# Reading the interface between a nanobody and a DUF1844 protein

The starting design is a 115-residue nanobody (VHH) directed at a DUF1844 domain-containing protein from an Acidobacteriota bacterium. All structures and binding outcomes here are computed predictions, and none comes from an assay.

Target sequence: MADQPQITFTLFVLSLAASAEIHLGSLPPPGSDKPQPPNLKAASHLIEVLAMLKDKTSGNLDEDEERRVDSVLYDLRLRFVEASGGEKRVVEP

Starting nanobody: QVQLQESGGGLVQAGGSLRLSCAASGSVSDSSRTTWYRQAPGKQREWVATMSSFGVTGYASSVEGRFTLSRDNAKNTVYLQMNSLKPEDTAVYYCNLEDPEYSYWGQGTQVTVSS

The two are predicted to dock like this:
């Protein structure tokens, strides 16, 4: 019998990150071809959930898991700032 | 600063495949996001697919199931594998790389799908 895919810490982190990206307006929600306007409260909440998970798992993550959660938090925090305001400088070829 | 070079476009018959590459040179941020857009003549540029810095991908419904993003971090290159191509996929495909401060664009690569 084929085993059901196991839920891992990395899979859970990535699912939360995907939800945060949708709320930041970086990815379209399922069934849409178009990102939605940012919902900064929802995005902030998910980032806080991820930060709490990192704190609660301190000392219990393998090297890849630690790198992944750190990378996700860093990137989402930067994207949160991006979504909160400020126009990016566009660099044409 | 970052410069982008798209490649891999060309002429292909319907049902065929192409792989586009978006190669980034320069000081590429670990927080960068890569997006493919396309623009057919006389039409507005449309979103095709996005890969986040941590590998989450999203696709327009018109290409989902046929197009796949992947990344080679050693080469700072994002690939768009395009399978089961249709004439309506004909367009100039543009790569966009964004970090928190800058939005970089390539010059585009032509994809032409004949019936």
């Amino acid at each position: 019998m084929a085993d059901q895919p196991q839920i891992t810490f990395t899979l859970f982190v990535l699912s939360l990150a995907a939800s945060a990206e949708i709320h930041l307006g970086s990815l379209p929600p399922p069934g849409s071809d178009k990102p939605q306007p940012p919902n900064l409260k929802a995005a902030s909440h998910l980032i806080e959930v991820l930060a709490m998970l990192k704190d609660k798992t301190s000392g219990n993550l393998d090297e890849d898991e630690e790198r992944r959660v750190d990378s996700v938090l860093y990137d989402l925090r930067l994207r949160f700032v991006e979504a909160s305001g400020g126009e990016k400088r566009v660099v044409e070829p | 600063q970052v410069q982008l070079q798209e490649s891999g476009g060309g002429l292909v018959q319907a049902g065929g495949s192409l792989r586009l590459s978006c190669a980034a040179s320069g000081s590429v941020s670990d927080s960068s996001r890569t997006t493919w857009y396309r623009q057919a003549p006389g039409k507005q540029r449309e979103w095709v697919a996005t890969m986040s810095s941590f590998g989450v991908t999203g696709y327009a419904s018109s290409v989902e199931g046929r197009f796949t993003l992947s990344r080679d971090n050693a080469k700072n290159t994002v690939y768009l594998q395009m399978n089961s191509l249709k004439p309506e996929d004909t367009a100039v495909y543009y790569c966009n790389l964004e970090d928190p401060e800058y939005s970089y664009w390539g010059q585009g690569t032509q994809v032409t799908v004949s019936s």

Residues are numbered sequentially along each chain, without an antibody numbering scheme.

The binder's CDR2 lies against the target's helices, with Phe54 among target Ala17, Glu21, Val72, Asp75 and Leu76, and Val56 on target Ala18. In CDR1, Arg33 reaches target Ser26, Arg79 and Glu82. CDR3 passes target Arg79 and Lys88, then pairs backbone to backbone with the target strand from Arg89 to Val91. Framework Trp105 continues that pairing, while framework Trp47 rests on target Pro28 and Asp33.

## 1. p.Tyr102Ile

Once p.Tyr102Ile is made, the binder is predicted to grip the target about as tightly as the starting design does. CDR3 Tyr102 packs against target Arg89, and isoleucine does the same, while binder Glu98 gains contact with target Lys88. The aromatic ring appears dispensable here, but the change is not kept.

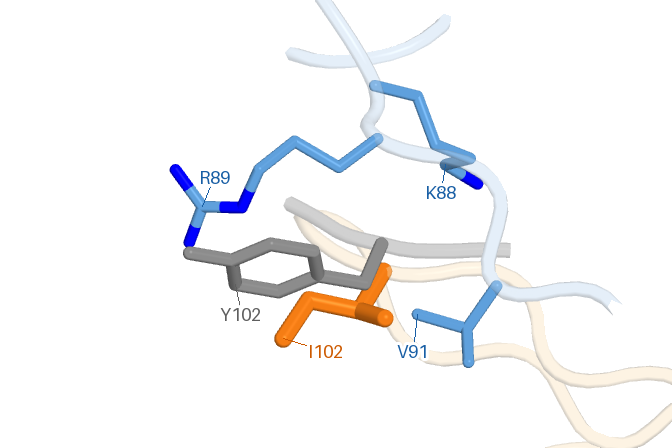
p.Tyr102Ile near target Lys88, Arg89 and Val91, with the old side chain gray, the new one orange and target residues blue. Dashes in these pictures mark polar contacts in a single prediction; the text counts only contacts that most of the models share.

## 2. p.Phe54Leu/p.Ser103Thr

With p.Phe54Leu/p.Ser103Thr, modelled binding drops. The candidate has no reliable placement on the target, so its contacts cannot be read. Leucine may fill the helical site of Phe54 less well, or threonine's branch may disturb the strand pairing at CDR3 position 103. The candidate cannot separate these possibilities, and the starting design stays.

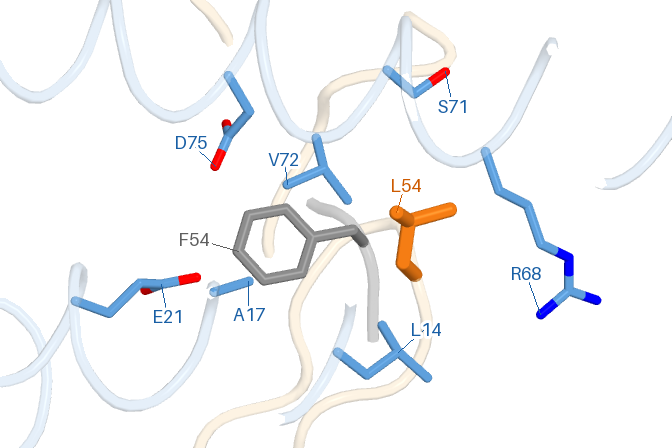
p.Phe54Leu among target Leu14, Ala17, Glu21, Val72 and Asp75.

## 3. p.Asp99Glu

The predicted consequence of p.Asp99Glu is preserved binding. CDR3 residue 99 makes a backbone hydrogen bond to target Lys88 with either side chain, so a longer acid has no evident work to do. Asp99 remains.

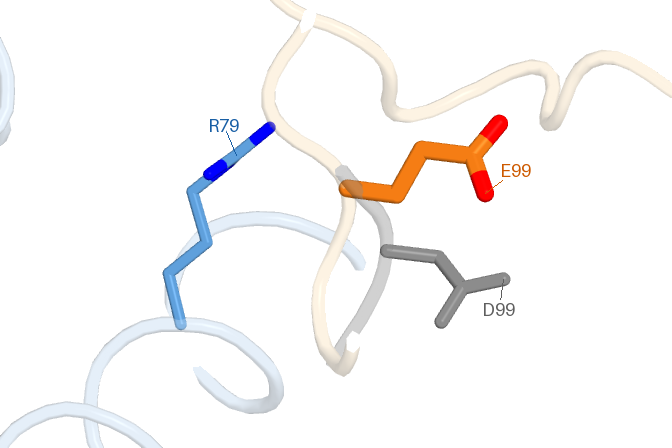
p.Asp99Glu beside target Arg79.

## 4. p.Glu98Asp

After p.Glu98Asp, the binder is expected to hold the target more tightly. CDR3 Glu98 has a backbone hydrogen bond to target Arg79 and a salt bridge with target Lys88, and lies near the like-charged target Glu82. Aspartate retains all this, adds a salt bridge with Arg79 and packs against Lys88. Binder Pro100 also settles against Arg79.

The shorter side chain probably places its charge where both basic residues can share it. This becomes the best design so far.

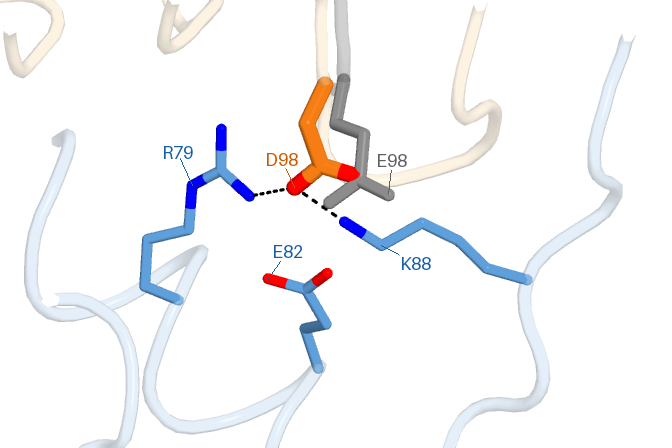
p.Glu98Asp with target Arg79, Glu82 and Lys88.

## 5. p.Asp99Glu

When p.Asp99Glu is tried with Asp98 in place, modelled binding holds steady. The backbone hydrogen bond to target Lys88 persists, although binder Pro100 loses its contact with target Arg79. Lengthening this acid again brings no benefit, and the change is set aside.

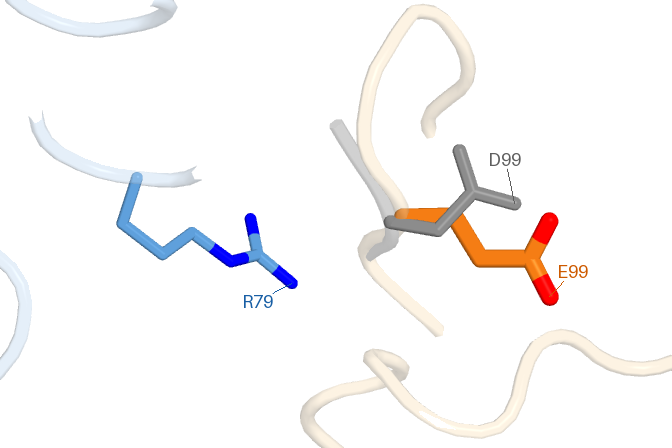
p.Asp99Glu, shown with target Arg79.

## 6. p.Arg33Thr

p.Arg33Thr brings much weaker predicted binding. In the best design so far, CDR1 Arg33 hydrogen-bonds to and packs against target Ser26, and forms a salt bridge with target Glu21. With threonine, no dependable bound arrangement emerges.

Arg33 lies near the positive charges of target Arg79 and Lys88, so it might look like a liability. Its reach and polar contacts apparently outweigh that repulsion, and it stays.

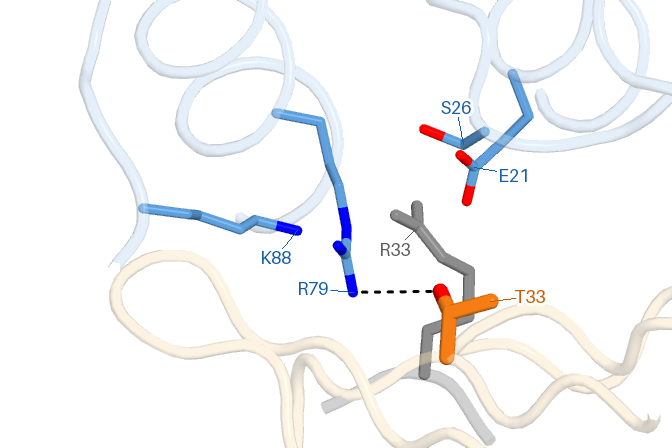
p.Arg33Thr with target Glu21, Ser26, Arg79 and Lys88.

## 7. p.Asp99Trp/p.Glu101Tyr

Once p.Asp99Trp/p.Glu101Tyr is made, the binder is predicted to grip more tightly than the best design so far. In CDR3, Trp99 simply retains the backbone hydrogen bond to target Lys88. Tyr101 keeps the backbone pairing with target Arg89, adds a backbone hydrogen bond to target Glu82, and packs against Glu82 and Gly86 of the target.

Elsewhere, binder Arg33 is no longer near target Lys88, and packing is lost between binder Phe54 and target Leu76 and between binder Asp98 and Lys88. The new contacts belong to Tyr101, but removing negative charge near Glu82 could also help, and neither change is tested alone. Both are carried forward.

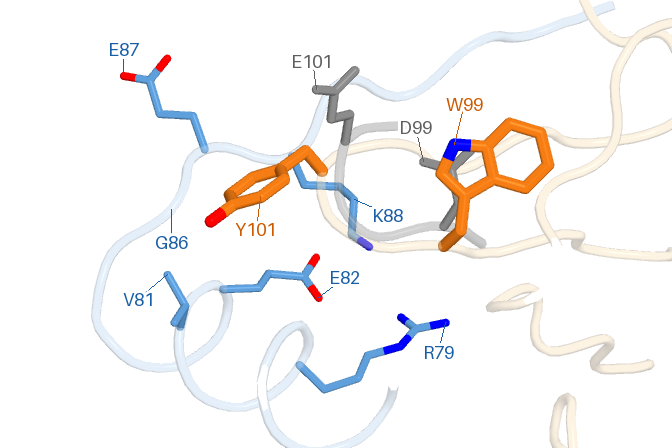
p.Asp99Trp/p.Glu101Tyr with target Arg79, Glu82, Gly86 and Lys88.

## 8. p.Phe54Arg

With p.Phe54Arg, modelled binding falls sharply. The binder's Phe54 now packs against target Leu14, Ala17, Glu21, Val72 and Asp75, whereas the arginine candidate finds no convincing position on the target. Although the acids might seem to invite a positive charge, the leucine, alanine and valine probably make this site better suited to a ring. Phe54 is retained.

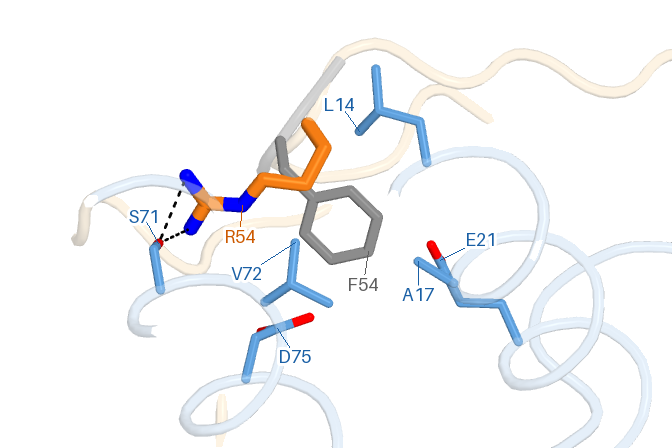
p.Phe54Arg among target Leu14, Ala17, Glu21, Val72 and Asp75.

## 9. p.Ser103Trp

The expected result of p.Ser103Trp is weakened binding. Like serine, the binder's tryptophan packs against target Lys88 and Val90 and pairs through its backbone with target Arg89 and Val91. These unchanged contacts do not explain the decline. The extra bulk finds no new partner, and Ser103 stays.

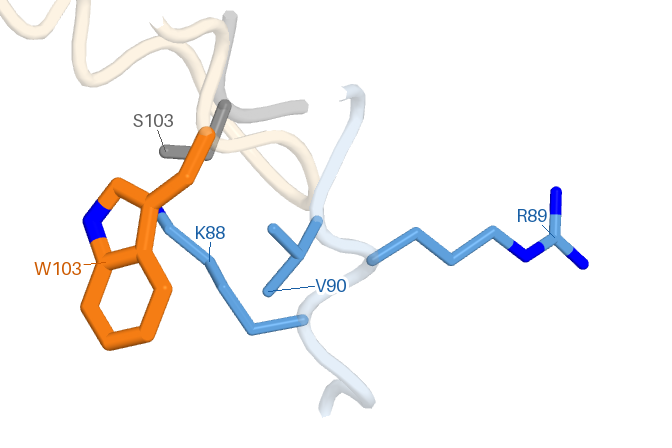
p.Ser103Trp alongside target Lys88, Arg89 and Val90.

## 10. p.Val56Gly

After p.Val56Gly, the binder is predicted to hold the target more loosely. CDR2 Val56 covers target Leu14 and Ala18, while glycine makes no lasting contact. Binder Ser52 gains a hydrogen bond to target Glu21, but binder Tyr101 loses its bond to target Glu82 and binder Ser103 its packing against target Lys88. Uncovering the small hydrophobic patch is a likely cost, and valine is kept.

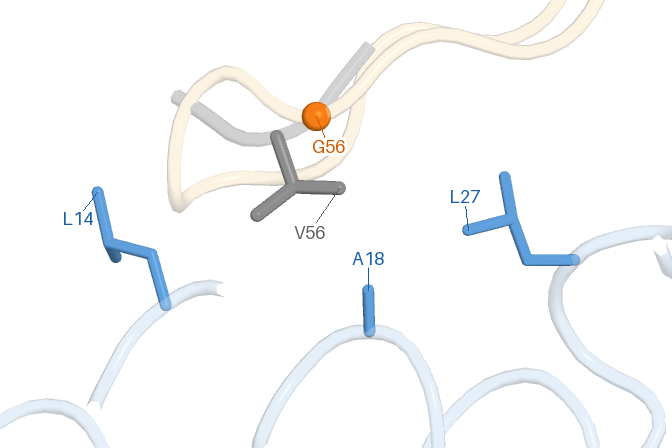
p.Val56Gly with target Leu14, Ala18 and Leu27.

## 11. p.Arg33Leu/p.Tyr102Pro

With p.Arg33Leu/p.Tyr102Pro, computed binding drops steeply, and the complex is too uncertain to interpret. Leucine cannot supply the side-chain hydrogen bond from binder Arg33 to target Ser26. Proline replaces the ring that rests on target Arg89 and could distort the paired stretch of CDR3. Either may contribute, and neither is adopted.

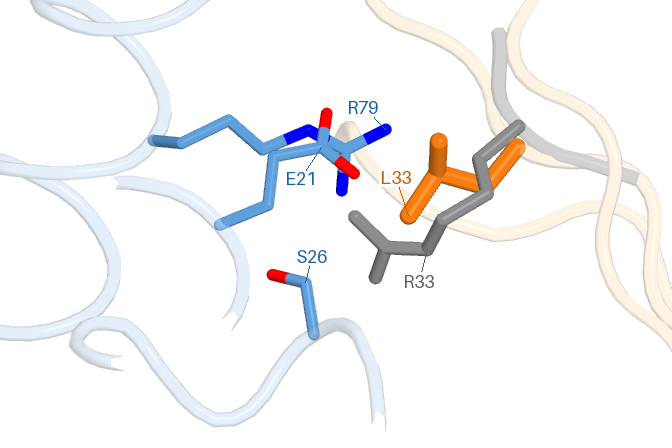
p.Arg33Leu laid onto the earlier design's pose, with target Glu21, Ser26 and Arg79.

## 12. p.Phe54Tyr

p.Phe54Tyr gives greatly strengthened predicted binding. The binder's ring still packs against target Ala17, Glu21, Val72 and Asp75, and trades target Leu14 for Ser71. It gains a hydrogen bond to Glu21 and a backbone hydrogen bond with target Arg68. Binder Asp98 also no longer sits close to target Glu82.

Tyrosine seems to suit both sides of this site's character, offering a ring to its nonpolar surface and a hydroxyl to its polar groups. This is now the best design so far.

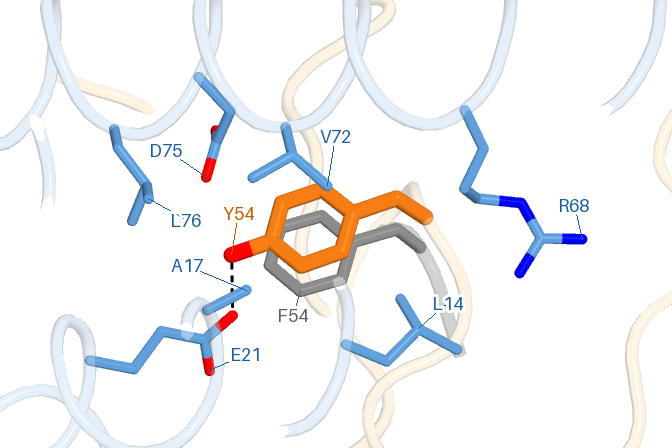
p.Phe54Tyr among target Ala17, Glu21, Arg68, Val72 and Asp75.

## 13. p.Ser31Ile/p.Arg33Ile

Once p.Ser31Ile/p.Arg33Ile is made, the binder is expected to grip far more loosely, with no trustworthy docked structure. In CDR1, Ser31 hydrogen-bonds to target Asp75 and, through the backbone, to target Arg79, while Arg33 bonds to target Ser26. Isoleucine side chains cannot form hydrogen bonds. The result fits the earlier replacements of Arg33 but leaves the share of Ser31 unknown. Both original residues stay.

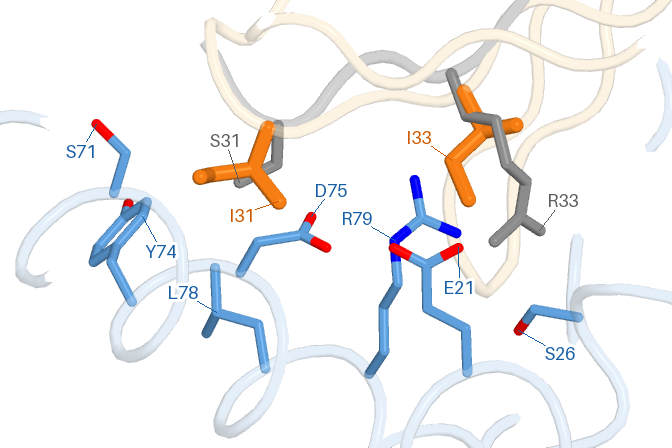
p.Ser31Ile/p.Arg33Ile laid onto the earlier design's pose, with target Ser26, Asp75 and Arg79.

## 14. p.Tyr54His

With p.Tyr54His, modelled binding declines sharply. The binder's histidine packs against target Leu14, Ser71 and Val72 and hydrogen-bonds to target Asp75, but gives up tyrosine's contacts with target Ala17, Glu21 and Arg68. Binder Arg33 also stops packing against target Arg79. The smaller, more polar ring probably cannot span the site, so Tyr54 remains.

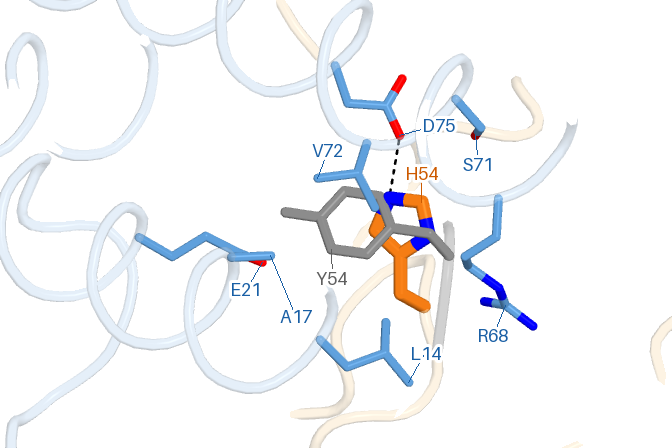
p.Tyr54His among target Leu14, Glu21, Ser71, Val72 and Asp75.

## 15. p.Ser32Gly

The predicted effect of p.Ser32Gly is preserved binding. CDR1 Ser32 only grazes target Arg79, and glycine has no persistent partner. Binder Ser31 loses its contacts with target Asp75, and binder Tyr101 its packing against target Gly86, at no evident cost. Those contacts appear to be secondary, but with nothing gained the change is not kept.

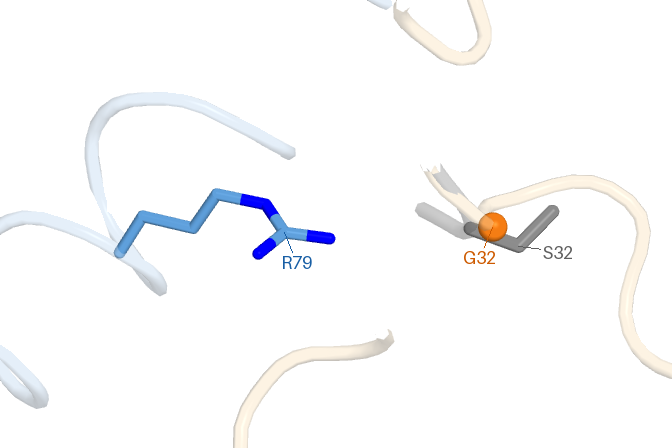
p.Ser32Gly beside target Arg79.

## 16. p.Ser53Lys/p.Val56Trp

After p.Ser53Lys/p.Val56Trp, the binder is predicted to hold the target much more loosely. In CDR2, Ser53 only brushes target Asp75, and lysine instead hydrogen-bonds to target Ser71. Trp56 keeps valine's contact with target Ala18 but exchanges target Leu14 for Leu27. Binder Ser31 loses target Asp75, and binder Arg33 its packing against target Arg79.

Larger residues on either side of Tyr54 may disturb how the loops sit, though the blame cannot be divided between them. Neither is carried forward.

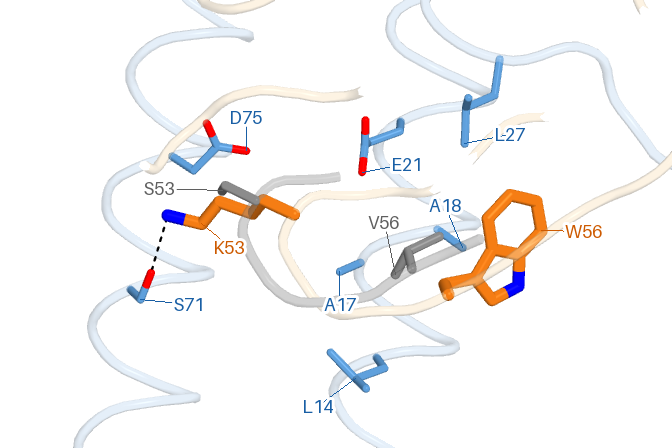
p.Ser53Lys/p.Val56Trp with target Leu14, Ala18, Leu27, Ser71 and Asp75.

## What this target wants from a binder

The best design overall is candidate 12, carrying p.Phe54Tyr/p.Glu98Asp/p.Asp99Trp/p.Glu101Tyr. It is predicted to bind far better than the starting design, and its interface is modelled with confidence.

Final nanobody: QVQLQESGGGLVQAGGSLRLSCAASGSVSDSSRTTWYRQAPGKQREWVATMSSYGVTGYASSVEGRFTLSRDNAKNTVYLQMNSLKPEDTAVYYCNLDWPYYSYWGQGTQVTVSS

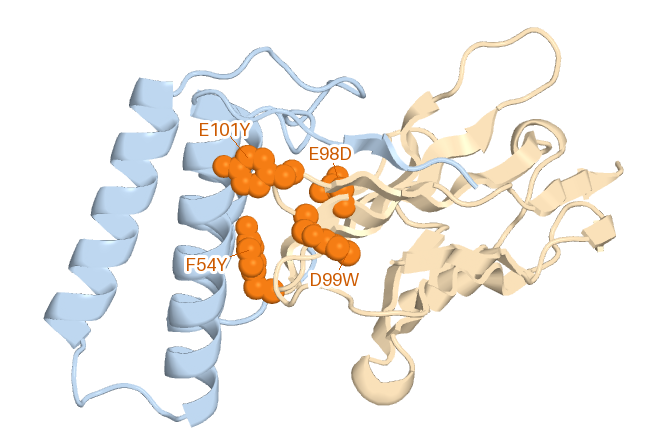
The whole final complex, with the target pale blue, the binder pale orange and side chains that differ from the start as orange spheres.

Against the target's helices, the predictions favor a large aromatic ring at binder position 54, above all tyrosine, which both packs and hydrogen-bonds. They also favor a compact hydrophobic residue, valine, at position 56 over target Leu14 and Ala18. In CDR1 they favor the long, polar Arg33 reaching target Ser26, despite the positive charge nearby.

In CDR3, they favor a short acid at position 98 between target Arg79 and Lys88, the aromatic pair Trp99 and Tyr101, and a small residue at 103. Backbone pairing with target Arg89 and Val91 runs through binder positions 101, 103 and 105. Binder positions 32 and 102 look more forgiving, accepting glycine and isoleucine respectively.

The predictions argue against shorter, uncharged replacements for Arg33, arginine or histidine at 54, glycine at 56, tryptophan at 103, and enlarging 53 and 56 together. Leucine at 54, threonine at 103, isoleucine at 31 and proline at 102 deserve caution, although each appears only alongside another change.